Researcher: The target is a glyoxalase/fosfomycin resistance/dioxygenase domain-containing protein, with this sequence: MEPTIYLFFKGNCFEAMTRYAEVLGGEIGGVFRNGDAPDPESRMPGGDDLVMNMAMTLGRAMIMASDVPAEMYSKPAGFRVSIAPSSREDFDRIHDALAEDAQSVEMAPGETFWAERFAMFTDRYGTPWMLNFEGDKGSA

The starting design is a 76-residue minibinder: GEKMYKIYVSPEEKVELSEKKFKEFVEIGKKGSAAAFFELADLFKKLFPGLSDFEAASGANYMWFRAAAELKKERQ

Here is the predicted structure of the unmutated complex.
Amino acid sequence: MEPTIYLFFKGNCFEAMTRYAEVLGGEIGGVFRNGDAPDPESRMPGGDDLVMNMAMTLGRAMIMASDVPAEMYSKPAGFRVSIAPSSREDFDRIHDALAEDAQSVEMAPGETFWAERFAMFTDRYGTPWMLNFEGDKGSA
Amino acid sequence: GEKMYKIYVSPEEKVELSEKKFKEFVEIGKKGSAAAFFELADLFKKLFPGLSDFEAASGANYMWFRAAAELKKERQ
């Protein structure tokens, strides 16, 4: 069985999830926006583009996400979404795409004792990433 | 007669809550925590067993937005 990640966003869920699918090769499975409710009087204040729920598959994993009221939002903390790029070139492509305008960079791309390239950053949408290309350091 | 609240849980699916259940769910949403969000999703699944996880989460988020609106009114 695979764990499911549930992400909360403060108004930019669709942009974030679409970007992640594009960069990481995921597939958007479902999107329910506030404006998709057929009855306008059933819609919440805050705009038709707010994502009430959204799902993406990424490999065997599913990621679900939504926009939430600002009063209920908390910055994600205490975990990382870890990606293991298959090559240095793939690492750099993913890093450059996801780290653009990052909120913070916890570890800039570099070599560690376990990885040829490793990075940790919180992207512009608040998602905390870890990129780990072990290269020859991971081979048995 | 009791007022019913229509809640879309996807573009194609809706559920209806009695006014009593709607108010009960709003009070849970006012807790504002992720735990309250998933408590609401569980309650949607229990009350409407045919809902998918996606639909139940949509309902929970709807109730979070309704609770936020109620909290804003209470500050005024």
């Amino acid at each position: 069985m695979e764990p499911t990640i549930y992400l909360f966003f403060k108004g930019n869920c669709f942009e974030a999830m679409t970007r992640y699918a594009e960069v990481l090769g995921g597939e958007i499975g479902g999107v329910f926006r506030n404006g998709d409710a057929p009855d306008p009087e059933s819609r919440m204040p805050g705009g038709d583009d707010l994502v009430m729920n959204m799902a993406m598959t990424l490999g065997r994993a599913m990621i679900m996400a939504s926009d939430v009221p600002a009063e209920m939002y908390s910055k994600p903390a205490g975990f990382r979404v870890s990606i293991a790029p298959s090559s240095r070139e793939d690492f750099d492509r993913i890093h450059d795409a996801l780290a653009e305008d990052a909120q913070s960079v916890e570890m800039a791309p570099g070599e560690t004792f376990w990885a040829e390239r490793f990075a940790m950053f919180t992207d512009r949408y608040g998602t905390p990433w870890m990129l780990n290309f072990e290269g020859d350091k991971g081979s048995a | 007669g009791e007022k019913m609240y229509k809640i879309y849980v996807s573009p194609e699916e809706k559920v209806e809550l009695s006014e009593k259940k709607f108010k009960e769910f709003v009070e849970i949403g006012k807790k504002g925590s992720a735990a309250a969000f998933f408590e609401l999703a569980d309650l949607f699944k229990k009350l409407f067993p045919g809902l998918s996880d996606f639909e139940a989460a949509s309902g929970a988020n709807y109730m979070w937005f309704r609770a936020a609106a109620e909290l804003k009114k209470e500050r005024q």

How does it sit on the target?

Modeller: Mostly through helix 3, where binder F54 and N61 lie against the target's strands, while W64 and F65 cover target V68 and P69. From helix 2, binder F37 and F38 meet target Y6 and F8, and strand 1 reaches the loop around target D39. All the structures and binding changes discussed here are computed, with no measurement behind them.

Researcher: What happens with N61Y and F65H in helix 3?

Modeller: Binder N61 hydrogen-bonds to the backbone of target M52 and D67, and F65 nestles among target M44, L50, M52 and D67 to P69. Predicted affinity falls sharply. The candidate has no reliable placement, so its contacts are unknown. Tyrosine may be too bulky and histidine too polar, but their effects cannot be separated.

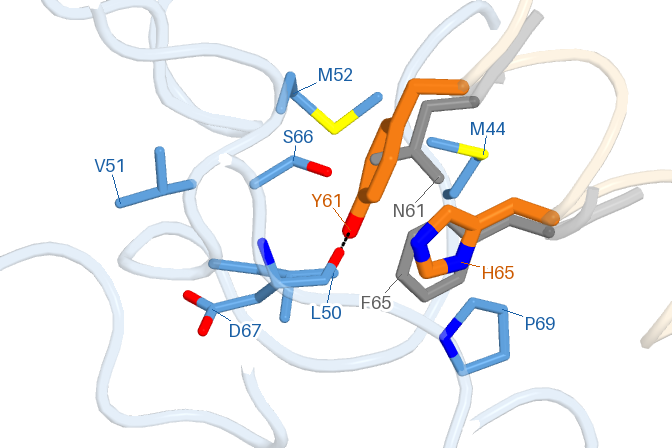
N61Y and F65H near target M44, M52, D67 and P69, with old side chains gray, new ones orange and target residues blue. Each close-up shows one of several predicted models, with close polar atoms joined by dashes; the description keeps to bonds found in a majority of the models.

Researcher: And F37L in helix 2?

Modeller: Binder F37 rests against target Y6 and F8. Computed binding goes down. Leucine reaches only F8, and neighbouring binder F38 also loses target Y6. A ring probably spans this aromatic pair better than a shorter, branched side chain.

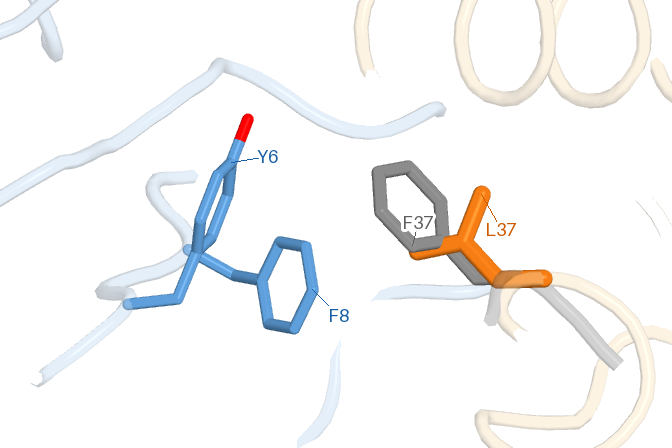
F37L beside target Y6 and F8.

Researcher: What about K6V in strand 1?

Modeller: Binder K6 forms a salt bridge with target D39. Predicted affinity is essentially unchanged, and the starting design stays. Valine gives up the bridge and only grazes target S42, suggesting that this charge pair contributes little overall.

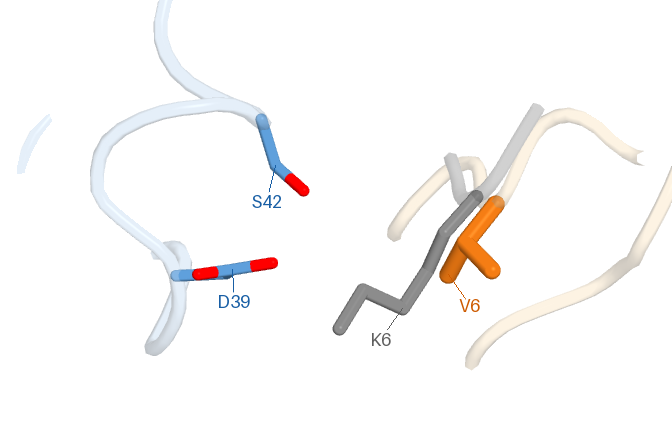
K6V with target D39 and S42.

Researcher: How does the candidate with D42E and A57T fare?

Modeller: Binder D42, in helix 2, has no lasting target contact, while A57, in helix 3, touches target Y6. The modelled interface improves, making this the best design so far. T57 keeps Y6 and hydrogen-bonds to target N53, as binder S58 now does too, and binder F54 gains target M64. E42 still has no steady partner. Threonine's small hydroxyl-bearing side chain is the likelier cause, though neither mutation appears alone.

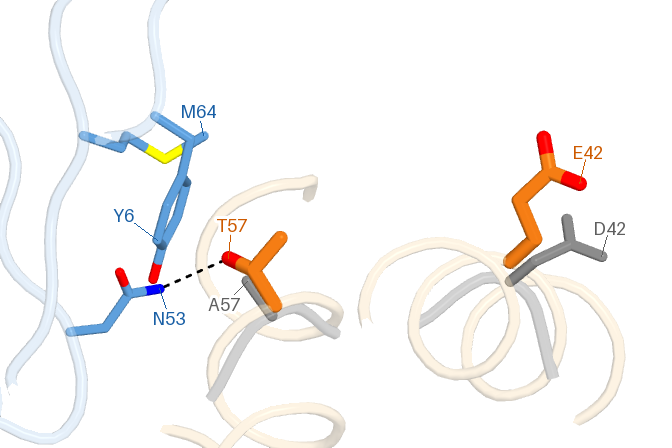
D42E and A57T, with target Y6, N53 and M64.

Researcher: Building on that, what do G32Y and Y62V do?

Modeller: Binder G32, in a loop, brushes target M72, and Y62, in helix 3, leans on target M44. The pair is predicted to impair binding severely. Y32 meets target E71 and M72, and V62 touches target M44 and M52, but binder F38 loses target F8 and binder K72 loses its salt bridge to E71. Replacing a flexible glycine may strain the loop, or valine may be too small.

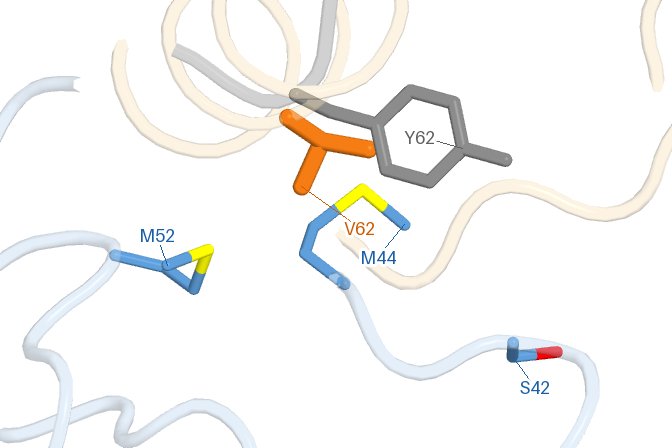
Y62V near target S42, M44 and M52.

Researcher: And F38V with L71F?

Modeller: Binder F38 contacts target Y6 and F8, whereas L71, in helix 3, hardly reaches target M72. Computed binding drops steeply, and no dependable bound arrangement emerges. Losing a ring at the aromatic patch is a plausible cause, but so is the added bulk at binder position 71.

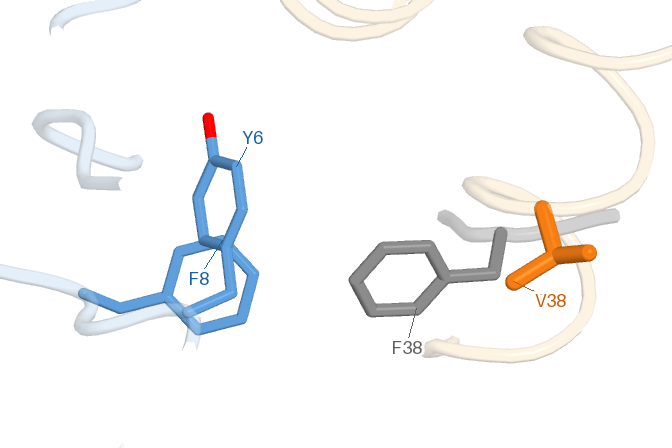
F38V beside target Y6 and F8.

Researcher: What does T57F do by itself?

Modeller: Binder T57 touches target Y6 and hydrogen-bonds to target N53. This mutation is expected to reduce affinity greatly. The ring contacts target Y6 and M64, but the bonds to N53 from binder positions 57 and 58 both vanish. Alanine lacks them too and is tolerated, so crowding probably adds to the cost.

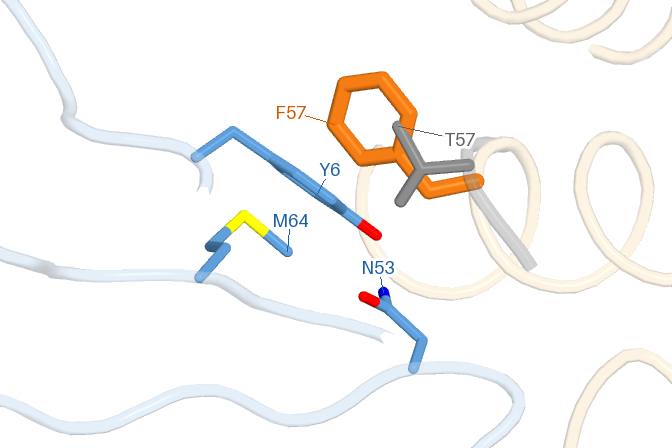
T57F among target Y6, N53 and M64.

Researcher: How about Y62W and W64F, both in helix 3?

Modeller: Binder Y62 touches only target M44, while W64 covers target F8, V68, P69 and M72. Predicted affinity rises, and both mutations are carried forward. W62 spreads over target F32, N34, A37, R43, M44 and M52, and binder R66 gains a hydrogen bond to the backbone of target S42. F64 keeps the old partners except F8. The broad indole seems to fill a hollow between strand and loop, perhaps outweighing such losses as binder K72's salt bridge.

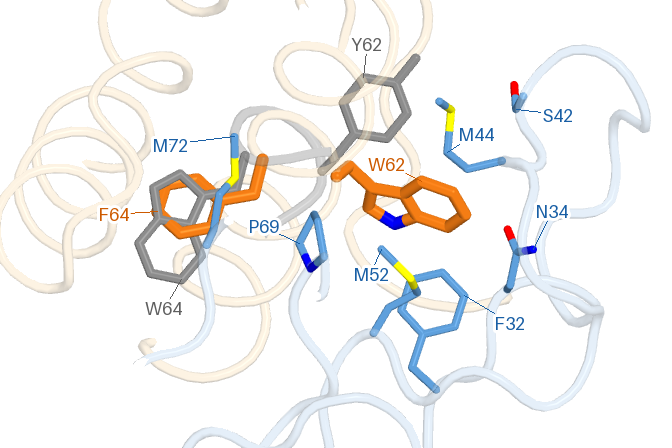
Y62W and W64F with target F32, N34, M44, M52, P69 and M72.

Researcher: What follows from F65I and A68I, further along that helix?

Modeller: Binder F65 fills the largely hydrophobic site around target M44, M52 and P69, and A68 touches target P69 and M72. The modelled interface deteriorates badly. I65 no longer reaches target L50, D67 or V68, although I68 adds target E71. Isoleucine probably underfills the site at 65, and extra bulk at 68 may also shift the helix.

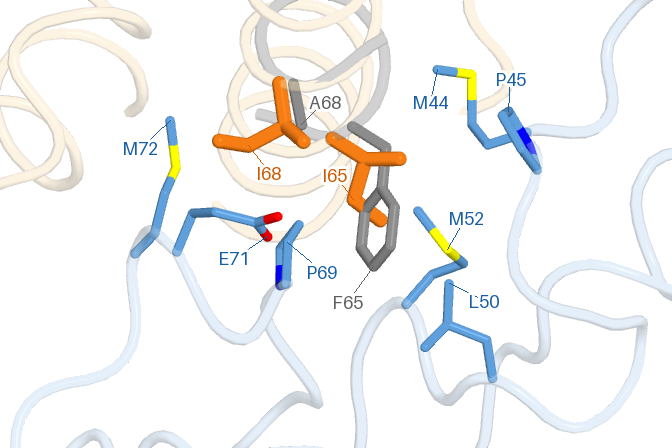
F65I and A68I near target M44, L50, M52, P69, E71 and M72.

Researcher: What if F37L comes with K21Q?

Modeller: Binder K21, in helix 1, has no regular partner on the target, and F37 still spans target Y6 and F8. Computed binding goes down a long way. Leucine again holds only F8, and binder F38 now loses both rings, while Q21 stays out of contact. Given the result for F37L alone, leucine is the likelier cause.

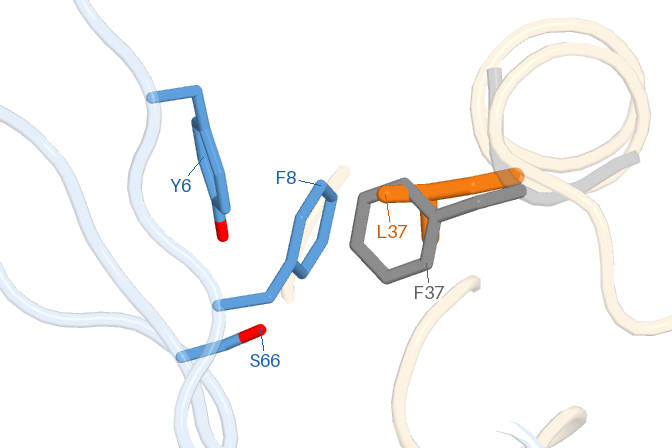
F37L with target Y6, F8 and S66.

Researcher: And V9T with W62Y?

Modeller: Binder V9, in strand 1, skims target F32, and W62 stretches from F32 across to target M44 and M52. Predicted affinity falls markedly. T9 sits much as valine does, but Y62 keeps only M44, and binder R66 loses its bond to target S42. This supports a role for tryptophan's larger surface, although V9T could carry its own cost.

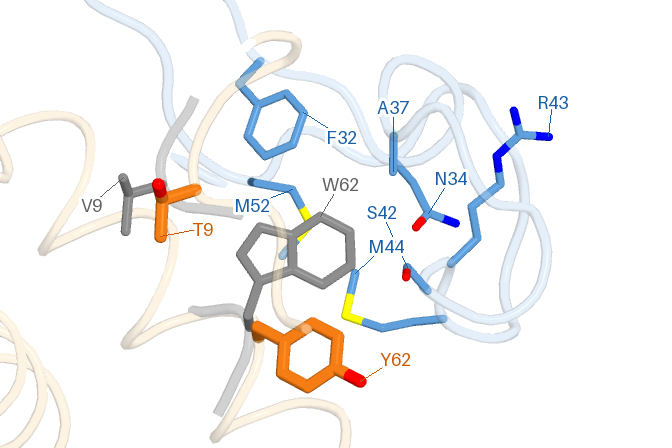
V9T and W62Y with target F32, N34, S42, M44 and M52.

Researcher: What about V9W and S58H?

Modeller: Binder V9 has only that glancing contact, while S58, in helix 3, touches target F32 and hydrogen-bonds to target N53. Together they are predicted to impair binding heavily. H58 presses against target F32, M52 and N53 without the bond, and W9 gains nothing. Binder Y8 and P11 both lose F32, so either larger side chain may be displacing that part of the binder.

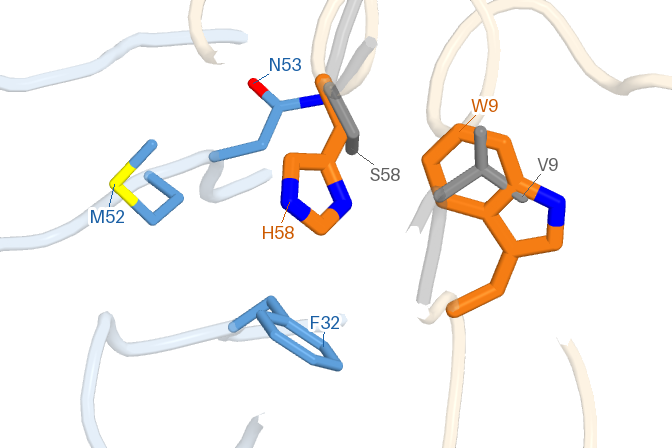
V9W and S58H near target F32, M52 and N53.

Researcher: How does F22Y in helix 1 fare?

Modeller: Binder F22 makes no sustained contact with the target. The mutation is expected to enhance affinity, and this candidate becomes the best design so far. Y22 makes none either, so the contacts do not explain the gain. An effect on the binder's own fold is possible.

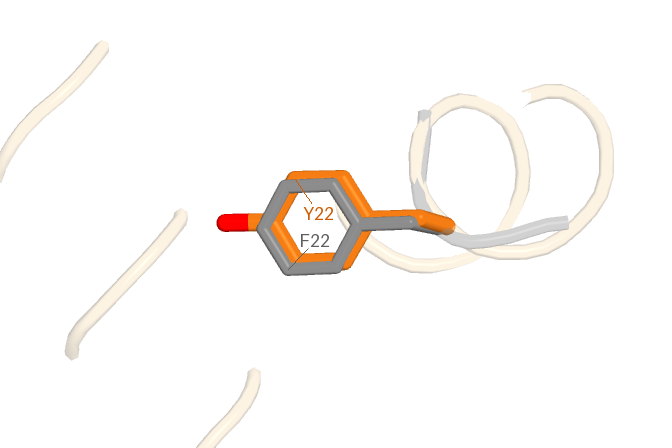
F22Y, with no target residue near enough to show.

Researcher: What do F54I and A68Y do to that design?

Modeller: Binder F54 lies across target G30, F32 and N53 to A55, with a backbone hydrogen bond to N53. Binder A68 touches target P69. The modelled interface deteriorates greatly. I54 makes only faint contact, and binder S58 loses both F32 and its bond to N53. Y68 adds target E71 and M72. Isoleucine probably cannot cover the strands as a flat ring does, though tyrosine may share the blame.

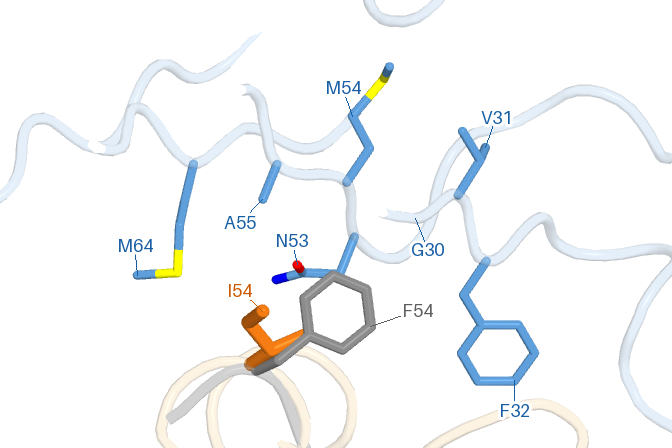
F54I against target G30, F32, N53, A55 and M64.

Researcher: And F54M together with W62Q?

Modeller: Binder F54 and W62 both touch target F32, the first also covering the strand around target N53 and the second reaching target M44 and M52. Predicted affinity drops sharply. The new methionine retains much of the strand contact but loses F32 and the backbone bond, while Q62 keeps only M52. Slender, flexible side chains seem poor substitutes for these rings, though the individual costs are unknown.

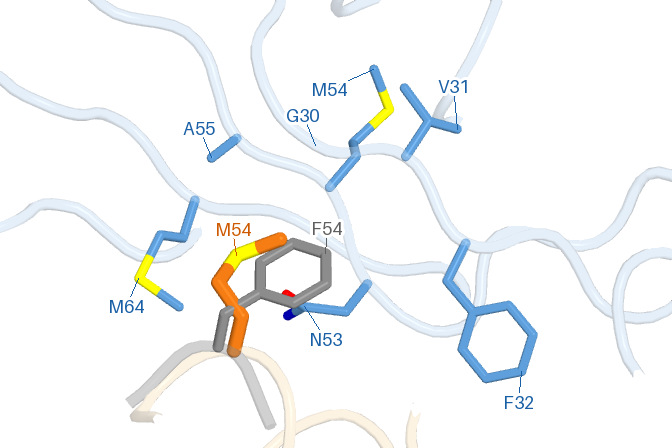
F54M against target G30, F32, N53, M54 and A55.

Researcher: What happens with P11K and W62R?

Modeller: Binder P11, in a loop, rests on target F32 and D36, and W62 occupies its broad site nearby. Computed binding goes down substantially. K11 keeps only D36. R62 touches target F32 and M52 and hydrogen-bonds to target N34 and the S42 backbone, but loses target M44. Polar bonds may not repay the lost hydrophobic cover, and removing proline may loosen the loop.

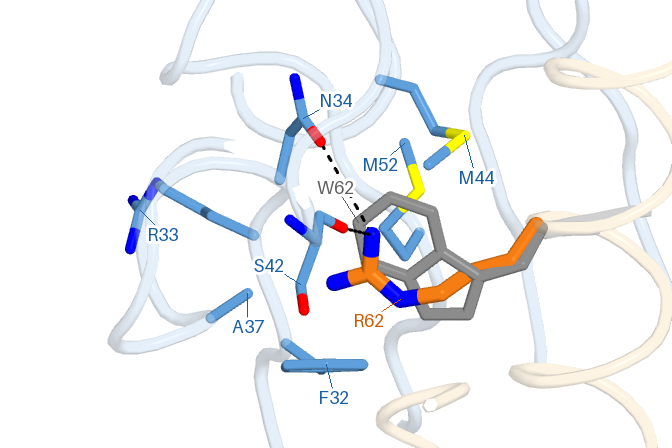
W62R among target F32, N34, S42, M44 and M52.

Researcher: What about F64T?

Modeller: Binder F64 sits on target V68, P69 and M72. The mutation is expected to reduce affinity. Threonine reaches only P69, and binder T57 and S58 lose their bonds to target N53. Since tryptophan and phenylalanine both cover this patch, it appears to suit a large nonpolar side chain.

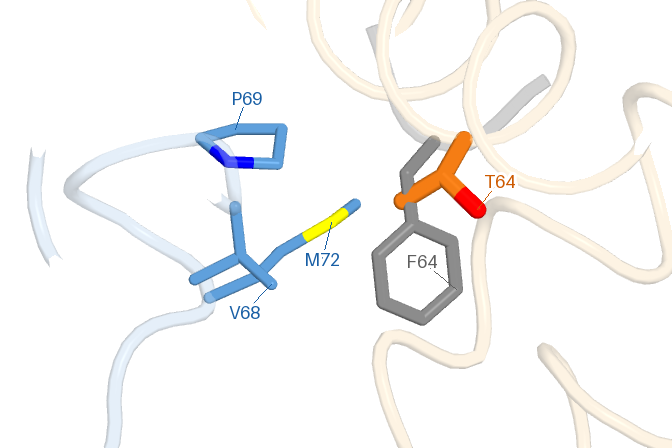
F64T beside target V68, P69 and M72.

Researcher: Which design comes out best overall?

Modeller: The one carrying F22Y, D42E, A57T, Y62W and W64F. Its interface is confidently modelled, and its predicted binding is far better than the starting design's. Its sequence is: GEKMYKIYVSPEEKVELSEKKYKEFVEIGKKGSAAAFFELAELFKKLFPGLSDFEATSGANWMFFRAAAELKKERQ

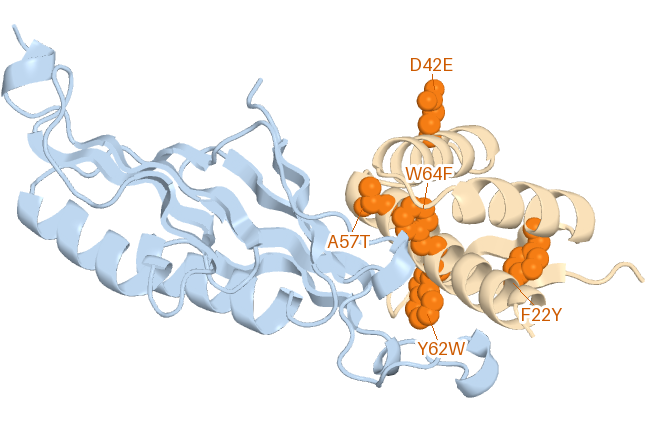
The final complex, with the target pale blue, the binder pale orange and side chains that differ from the start as orange spheres.

Researcher: So what does this target want from a binder?

Modeller: The predictions favor aromatic side chains around a compact polar centre. Binder F37 and F38 cover target Y6 and F8, binder F54 lies across the strands, and binder W62 links target F32 to M44 and M52. Binder F64 and F65 cover the loop at target V68 and P69. Between these rings, small hydroxyl-bearing residues at binder 57 and 58 hydrogen-bond to target N53, while binder N61 bonds to the target backbone.

The predictions argue against swapping those rings for smaller or polar side chains, and against bulk at binder 57, 58 or 61, whereas binder K6's salt bridge looks dispensable. The evidence is most direct at binder 37, 57 and 64, where single mutations isolate the effect, while the other interface preferences are inferred from paired changes.